Antibody Fv design against a DUF433 domain-containing protein

The target is a DUF433 domain-containing protein from Myxococcia, possibly a single domain of it: MSGLPPVRVMHPHIELKAEDGAPFVRGTRIAVRRLYAWHKGGTSVETLLRRYPTLGPARLFDALAFAYDNLDLVEADLARERSLLAETDPDRPPAPMKQAKLPF

The starting Fv, with its heavy chain (HC) and light chain (LC) each numbered sequentially: VH: QVQLVQSGAEVKKPGSSVKVSCKVSGGTFSSYATNWVRQAPGQGLEWMGRIDPKDGETNYAQKFQGRVTITADESTSTAYMELSSLRSEDTAVYYCARSYEDYPFRIWGQGTMVTVSS VL: DIQMTQSPSSLSASVGDRVTITCQASQDIVFGVNWYQHKPGKAPNLLISDAKRLQTGVPSRFSGSGSGTHFTFTISSLQPEDIATYYCQHNIIDEPVTFGQGTKLEIK

All structures and binding effects here are a model's predictions, presumably reasonable but not measured.

The first variant has phenylalanine in place of HC Tyr32 and isoleucine in place of HC Arg106. The tyrosine packs against and hydrogen-bonds to target Leu84 and Thr88, while the arginine forms salt bridges with target Asp89 and Asp91. The pair is expected to enhance affinity, and the variant becomes the template for further substitutions. HC Phe32 keeps the Leu84 contact, and HC Ile106 lies against target Thr88 and Asp89. The lost polar bonds may be worth little so near solvent, though neither substitution can be credited alone.

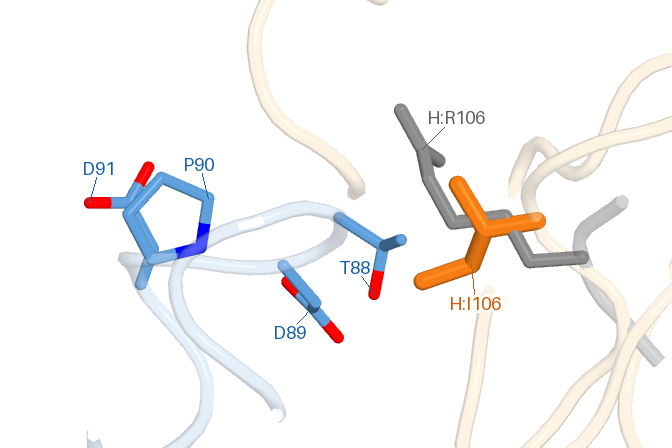
Isoleucine (orange) in place of HC Arg106 (gray), with target Thr88, Asp89, Pro90 and Asp91 in blue. In every panel, a dashed line is a polar contact in that particular model; the description keeps to bonds found in a majority of the models.

The next variant puts leucine in place of HC Tyr100, a CDR-H3 residue that hydrogen-bonds to target Arg33 and rests on Glu81, Leu84 and Leu85. This is expected to enhance affinity and is kept. Leucine gives up the hydrogen bond but still meets both target leucines, so a compact nonpolar side chain probably suits this helical patch better.

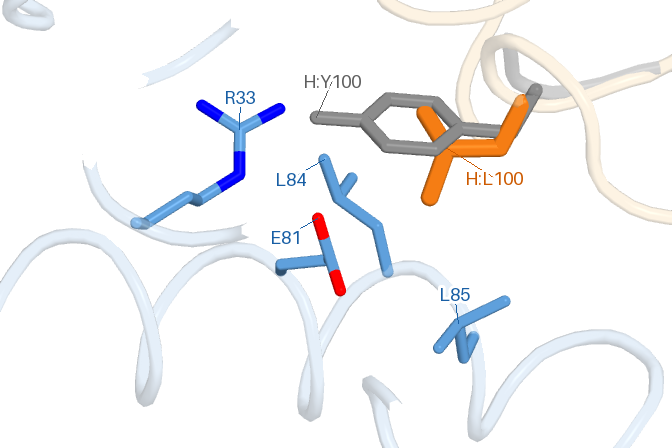
Leucine in place of HC Tyr100, with target Arg33, Glu81, Leu84 and Leu85.

In the same loop, histidine goes in place of HC Tyr103, which touches target Arg34, Leu85 and Arg92 and hydrogen-bonds to Glu81 and the Pro94 backbone. Enhanced affinity is expected, and histidine joins the template. It hydrogen-bonds to target Arg34 and Glu81 and still packs against Leu85, while HC Asp102 gains a hydrogen bond to target Tyr52. The smaller polar ring may fit more easily between the two opposite charges.

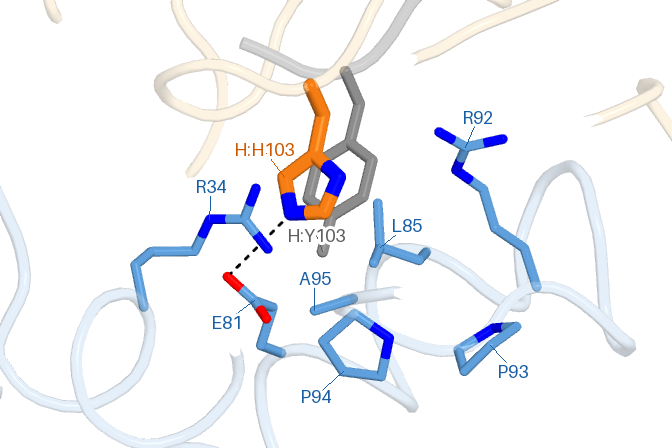
Histidine in place of HC Tyr103, with target residues including Arg34, Glu81, Leu85 and Pro94.

In CDR-H2, arginine is tried in place of HC Lys54, which leans on target Phe24. The substitution is expected to enhance affinity and carries forward. Arginine packs against target Lys17 as well as Phe24 and forms a salt bridge with Asp20. Its longer reach and flat charged group likely outweigh the nearby positive charge of target Arg33.

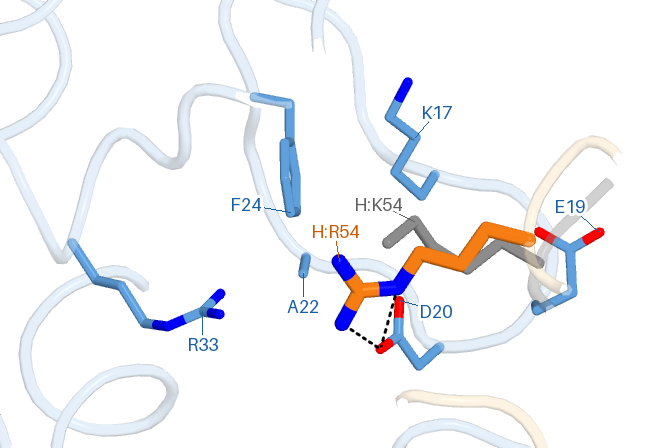
Arginine in place of HC Lys54, with target residues including Lys17, Asp20, Phe24 and Arg33.

Another variant has arginine in place of HC Leu100, here in contact with target Glu81 and Leu85. It is expected to reduce affinity and is dropped. The arginine reaches target Asp20 and Leu84, but it comes close to Arg33 and leaves Leu85, and the Fv shifts position. The salt bridge to Asp20 apparently does not repay the repulsion and altered packing.

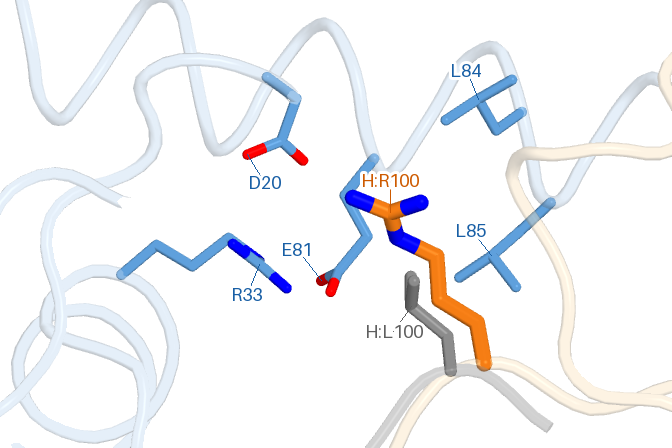
Arginine in place of HC Leu100, with target Asp20, Arg33, Glu81, Leu84 and Leu85.

On the light chain, isoleucine in place of LC Phe31 comes with valine in place of LC Ile93. The phenylalanine spans target Trp38, Thr43, Thr47 and Arg51, and LC Ile93 sits against target Arg29, Ile30 and Tyr52. Affinity is expected to stay about the same, so the template stands. Valine keeps all its partners, whereas LC Ile31 retains only Trp38. The Fv also moves, and new heavy-chain contacts may offset the loss.

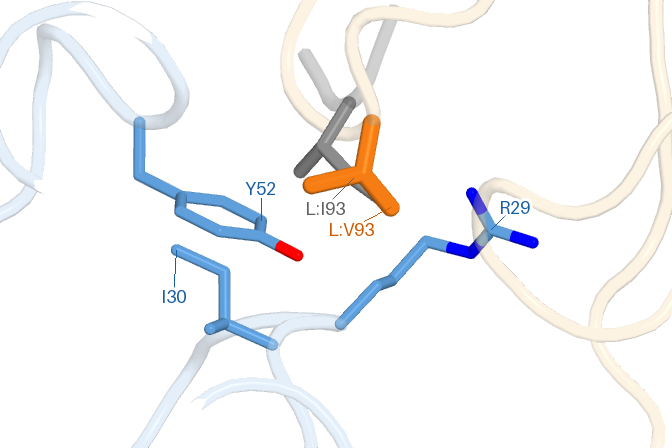
Valine in place of LC Ile93, with target Arg29, Ile30 and Tyr52.

Next come asparagine in place of LC Gly32 and tyrosine in place of LC Glu95, at positions with no consistent target contact. Together they are expected to enhance affinity, and both enter the template. The asparagine packs against target Arg51, and the tyrosine just grazes Pro53. As the Fv resettles, LC Asp50, Ile92 and Asp94 meet target Trp38, Pro53 and Thr54, respectively. The benefit may come from this broader footprint, with each substitution's share unknown.

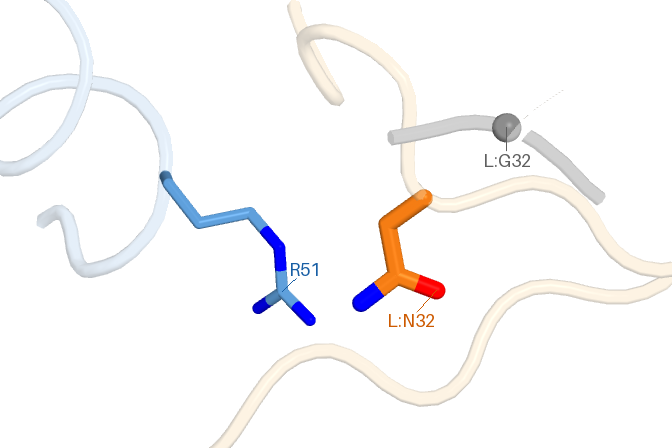
Asparagine in place of LC Gly32, with target Arg51.

Back in CDR-H3, isoleucine in place of HC Leu100 is paired with serine in place of HC Asp102. The leucine covers target Glu81, Leu84 and Leu85, and the aspartate forms salt bridges with target Arg34 and Arg51 and a hydrogen bond with Tyr52. This variant is expected to reduce affinity sharply and is discarded. Isoleucine holds only Leu85, and serine hardly reaches Arg51. Losing the charge between two arginines is a likely cause, although poorer packing could contribute.

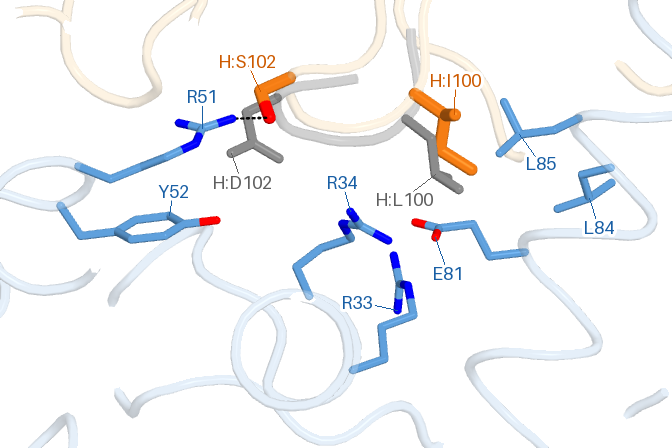
Isoleucine in place of HC Leu100 and serine in place of HC Asp102, with target residues including Arg34, Arg51, Tyr52 and Leu85.

A further variant combines glycine in place of HC His103 with arginine in place of HC Ile107. The histidine contacts target Arg34, Glu81 and Leu85, and the isoleucine lies on target Thr88. Reduced affinity is expected, and neither is kept. Glycine makes no lasting contact, and arginine only brushes target Pro90. The Fv shifts, and HC Asp102 loses its salt bridge to target Arg34. Removing the ring may loosen the loop, but the two effects cannot be separated.

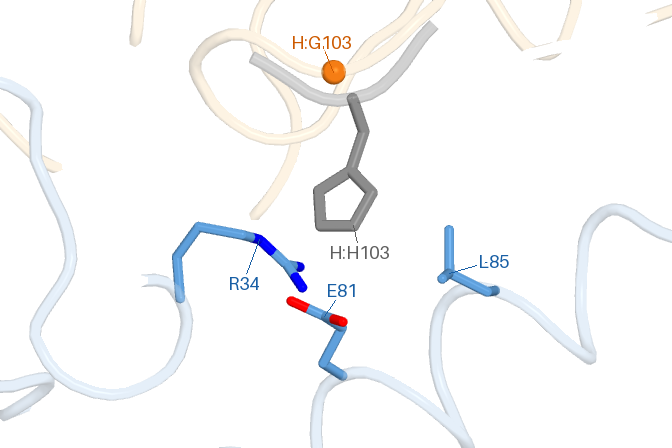
Glycine in place of HC His103, with target Arg34, Glu81 and Leu85.

Phenylalanine then goes in place of LC Tyr95, which is at the edge of target Pro53. The expected affinity is essentially unchanged, and tyrosine stays. Phenylalanine packs against the proline, but either ring seems to serve, suggesting that the hydroxyl matters little.

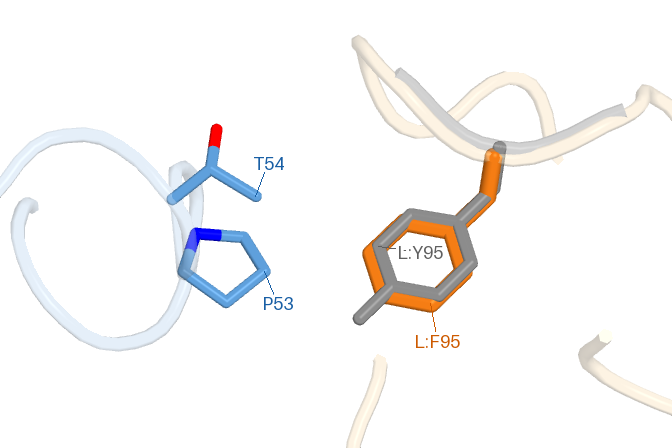
Phenylalanine in place of LC Tyr95, with target Pro53 and Thr54.

Glutamate is tried in place of HC Ile106, by now only in glancing contact with target Leu85 and Arg92. This is expected to leave affinity much as it is, and the template keeps isoleucine. Glutamate makes the same faint contacts, so the position is probably too peripheral for its charge to count.

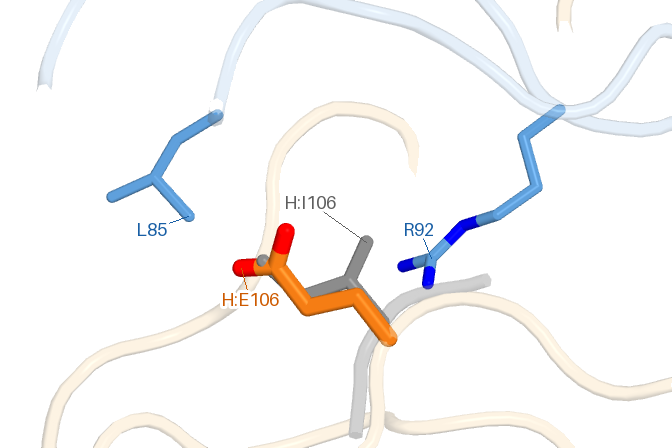
Glutamate in place of HC Ile106, with target Leu85 and Arg92.

Another variant has only asparagine in place of HC Asp102, the partner of target Arg34, Arg51 and Tyr52. It is expected to reduce affinity greatly and is set aside. Asparagine loses both salt bridges and the hydrogen bond, scarcely touching Arg51, and the Fv shifts. Since the two side chains are nearly the same size, the negative charge appears to be what counts. Its loss could also account for the earlier serine result.

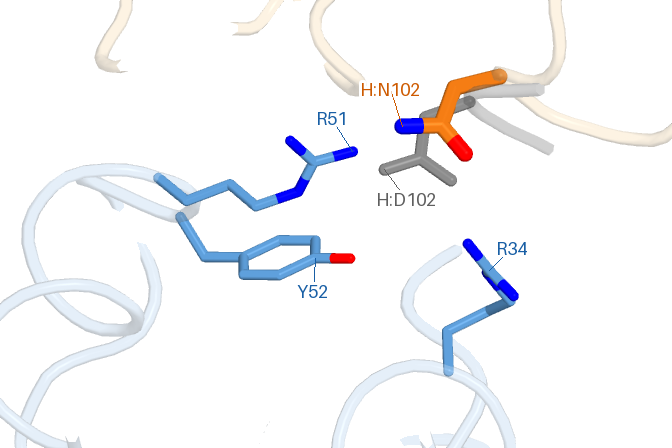
Asparagine in place of HC Asp102, with target Arg34, Arg51 and Tyr52.

Proline in place of LC Asp28 is combined with asparagine in place of LC Asp50. The first aspartate forms a salt bridge with target Arg50, and the second rests against target Trp38. The pair is expected to reduce affinity and is not adopted. Proline finds no stable partner, asparagine only skims target Arg51, and LC Phe31 loses Arg51 as the Fv moves. Removing negative charge beside these arginines is a plausible cause, though proline may also alter CDR-L1.

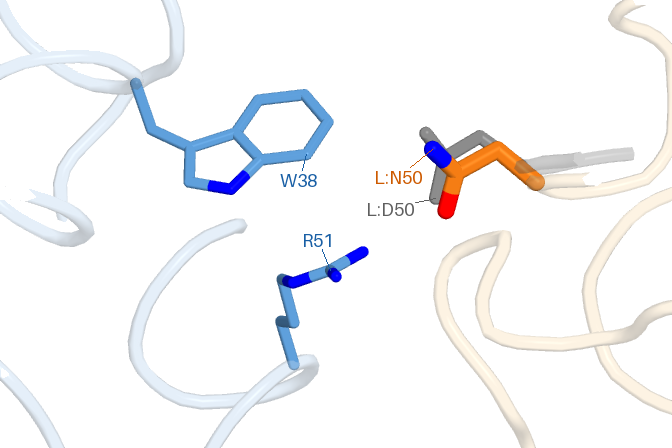
Asparagine in place of LC Asp50, with target Trp38 and Arg51.

The next variant places aspartate in place of HC Leu100, which packs against target Glu81, Leu84 and Leu85. A large reduction in affinity is expected, so leucine remains. Aspartate gains a salt bridge to target Arg33, but it sits near Glu81 and abandons both leucines, and the Fv shifts. With arginine also disfavored, this site seems to need nonpolar packing more than either charge.

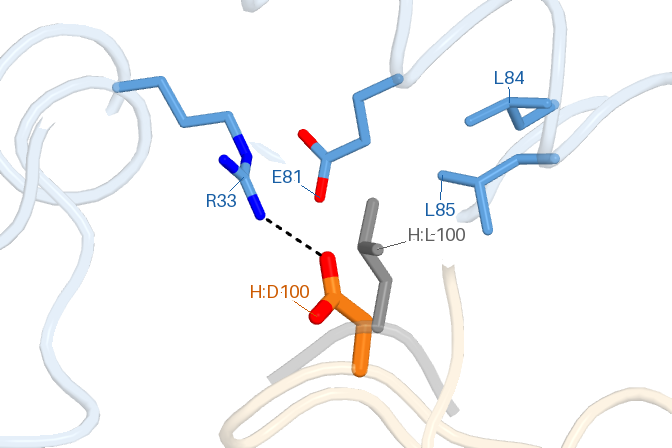
Aspartate in place of HC Leu100, with target Arg33, Glu81, Leu84 and Leu85.

In CDR-H1, serine goes in place of HC Thr28, which touches target Leu84 and hydrogen-bonds to Glu87 through both backbone and side chain. Little change in affinity is expected, and threonine is retained. Serine preserves both bonds and loses only the Leu84 contact, so the methyl group appears dispensable.

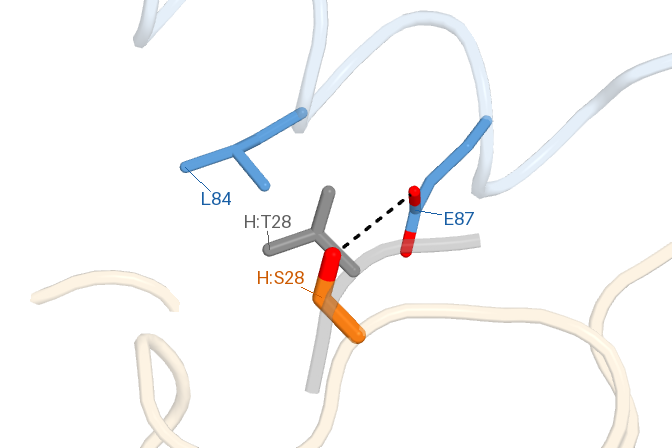
Serine in place of HC Thr28, with target Leu84 and Glu87.

Alanine in place of HC Pro53 comes with valine in place of HC Ile107. The proline just reaches target Glu19, and the isoleucine lies against target Thr88. Affinity is expected to hold roughly level, and the template is unchanged. Alanine has no regular contact, and valine only grazes target Glu87 and Asp89. Small gains, including a hydrogen bond from HC Ser31 to target Asp20, may balance these losses.

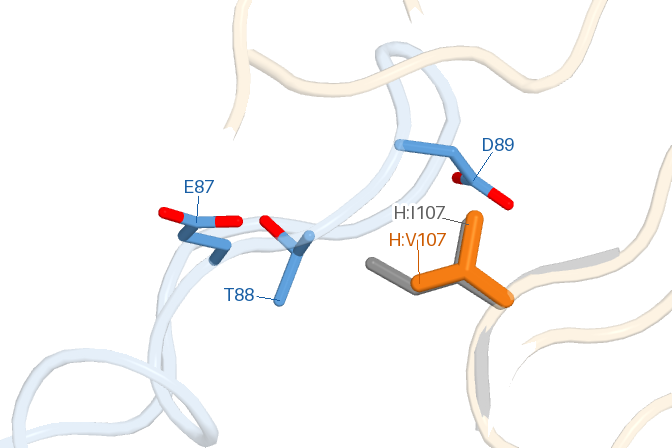
Valine in place of HC Ile107, with target Glu87, Thr88 and Asp89.

The best design carries HC Phe32, Arg54, Leu100, His103 and Ile106, with LC Asn32 and Tyr95. Its interface is confidently modelled, and it is expected to enhance affinity greatly over the starting Fv.

Its sequence: VH: QVQLVQSGAEVKKPGSSVKVSCKVSGGTFSSFATNWVRQAPGQGLEWMGRIDPRDGETNYAQKFQGRVTITADESTSTAYMELSSLRSEDTAVYYCARSLEDHPFIIWGQGTMVTVSS VL: DIQMTQSPSSLSASVGDRVTITCQASQDIVFNVNWYQHKPGKAPNLLISDAKRLQTGVPSRFSGSGSGTHFTFTISSLQPEDIATYYCQHNIIDYPVTFGQGTKLEIK

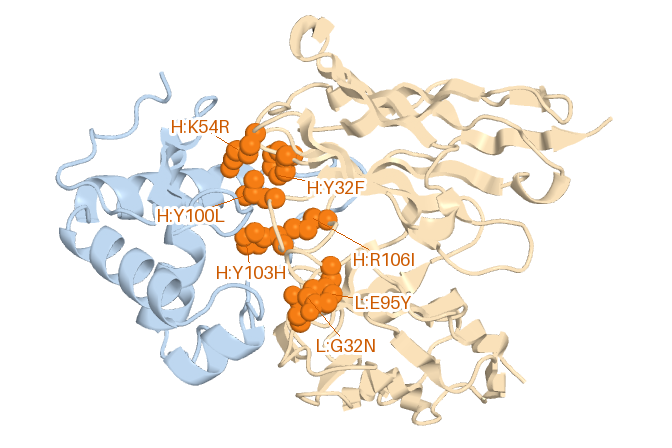
The final complex, with the target pale blue, the Fv pale orange and the side chains that differ from the start as orange spheres.

Against this target, the predictions favor an interface centered on CDR-H3. HC position 102 needs a negative charge between target Arg34 and Arg51, position 100 prefers leucine against target Leu84 and Leu85, and position 103 suits histidine beside target Arg34 and Glu81. Arginine at HC position 54 adds contacts with target Asp20 and Phe24. On the light chain, the predictions favor Asn32 and an aromatic residue at position 95 as a pair, near target Arg51 and Pro53, while HC positions 28 and 106 leave some freedom. They argue against neutralizing HC Asp102, putting either charge at HC position 100, combining HC Gly103 with Arg107, or replacing LC Asp28 and Asp50 together.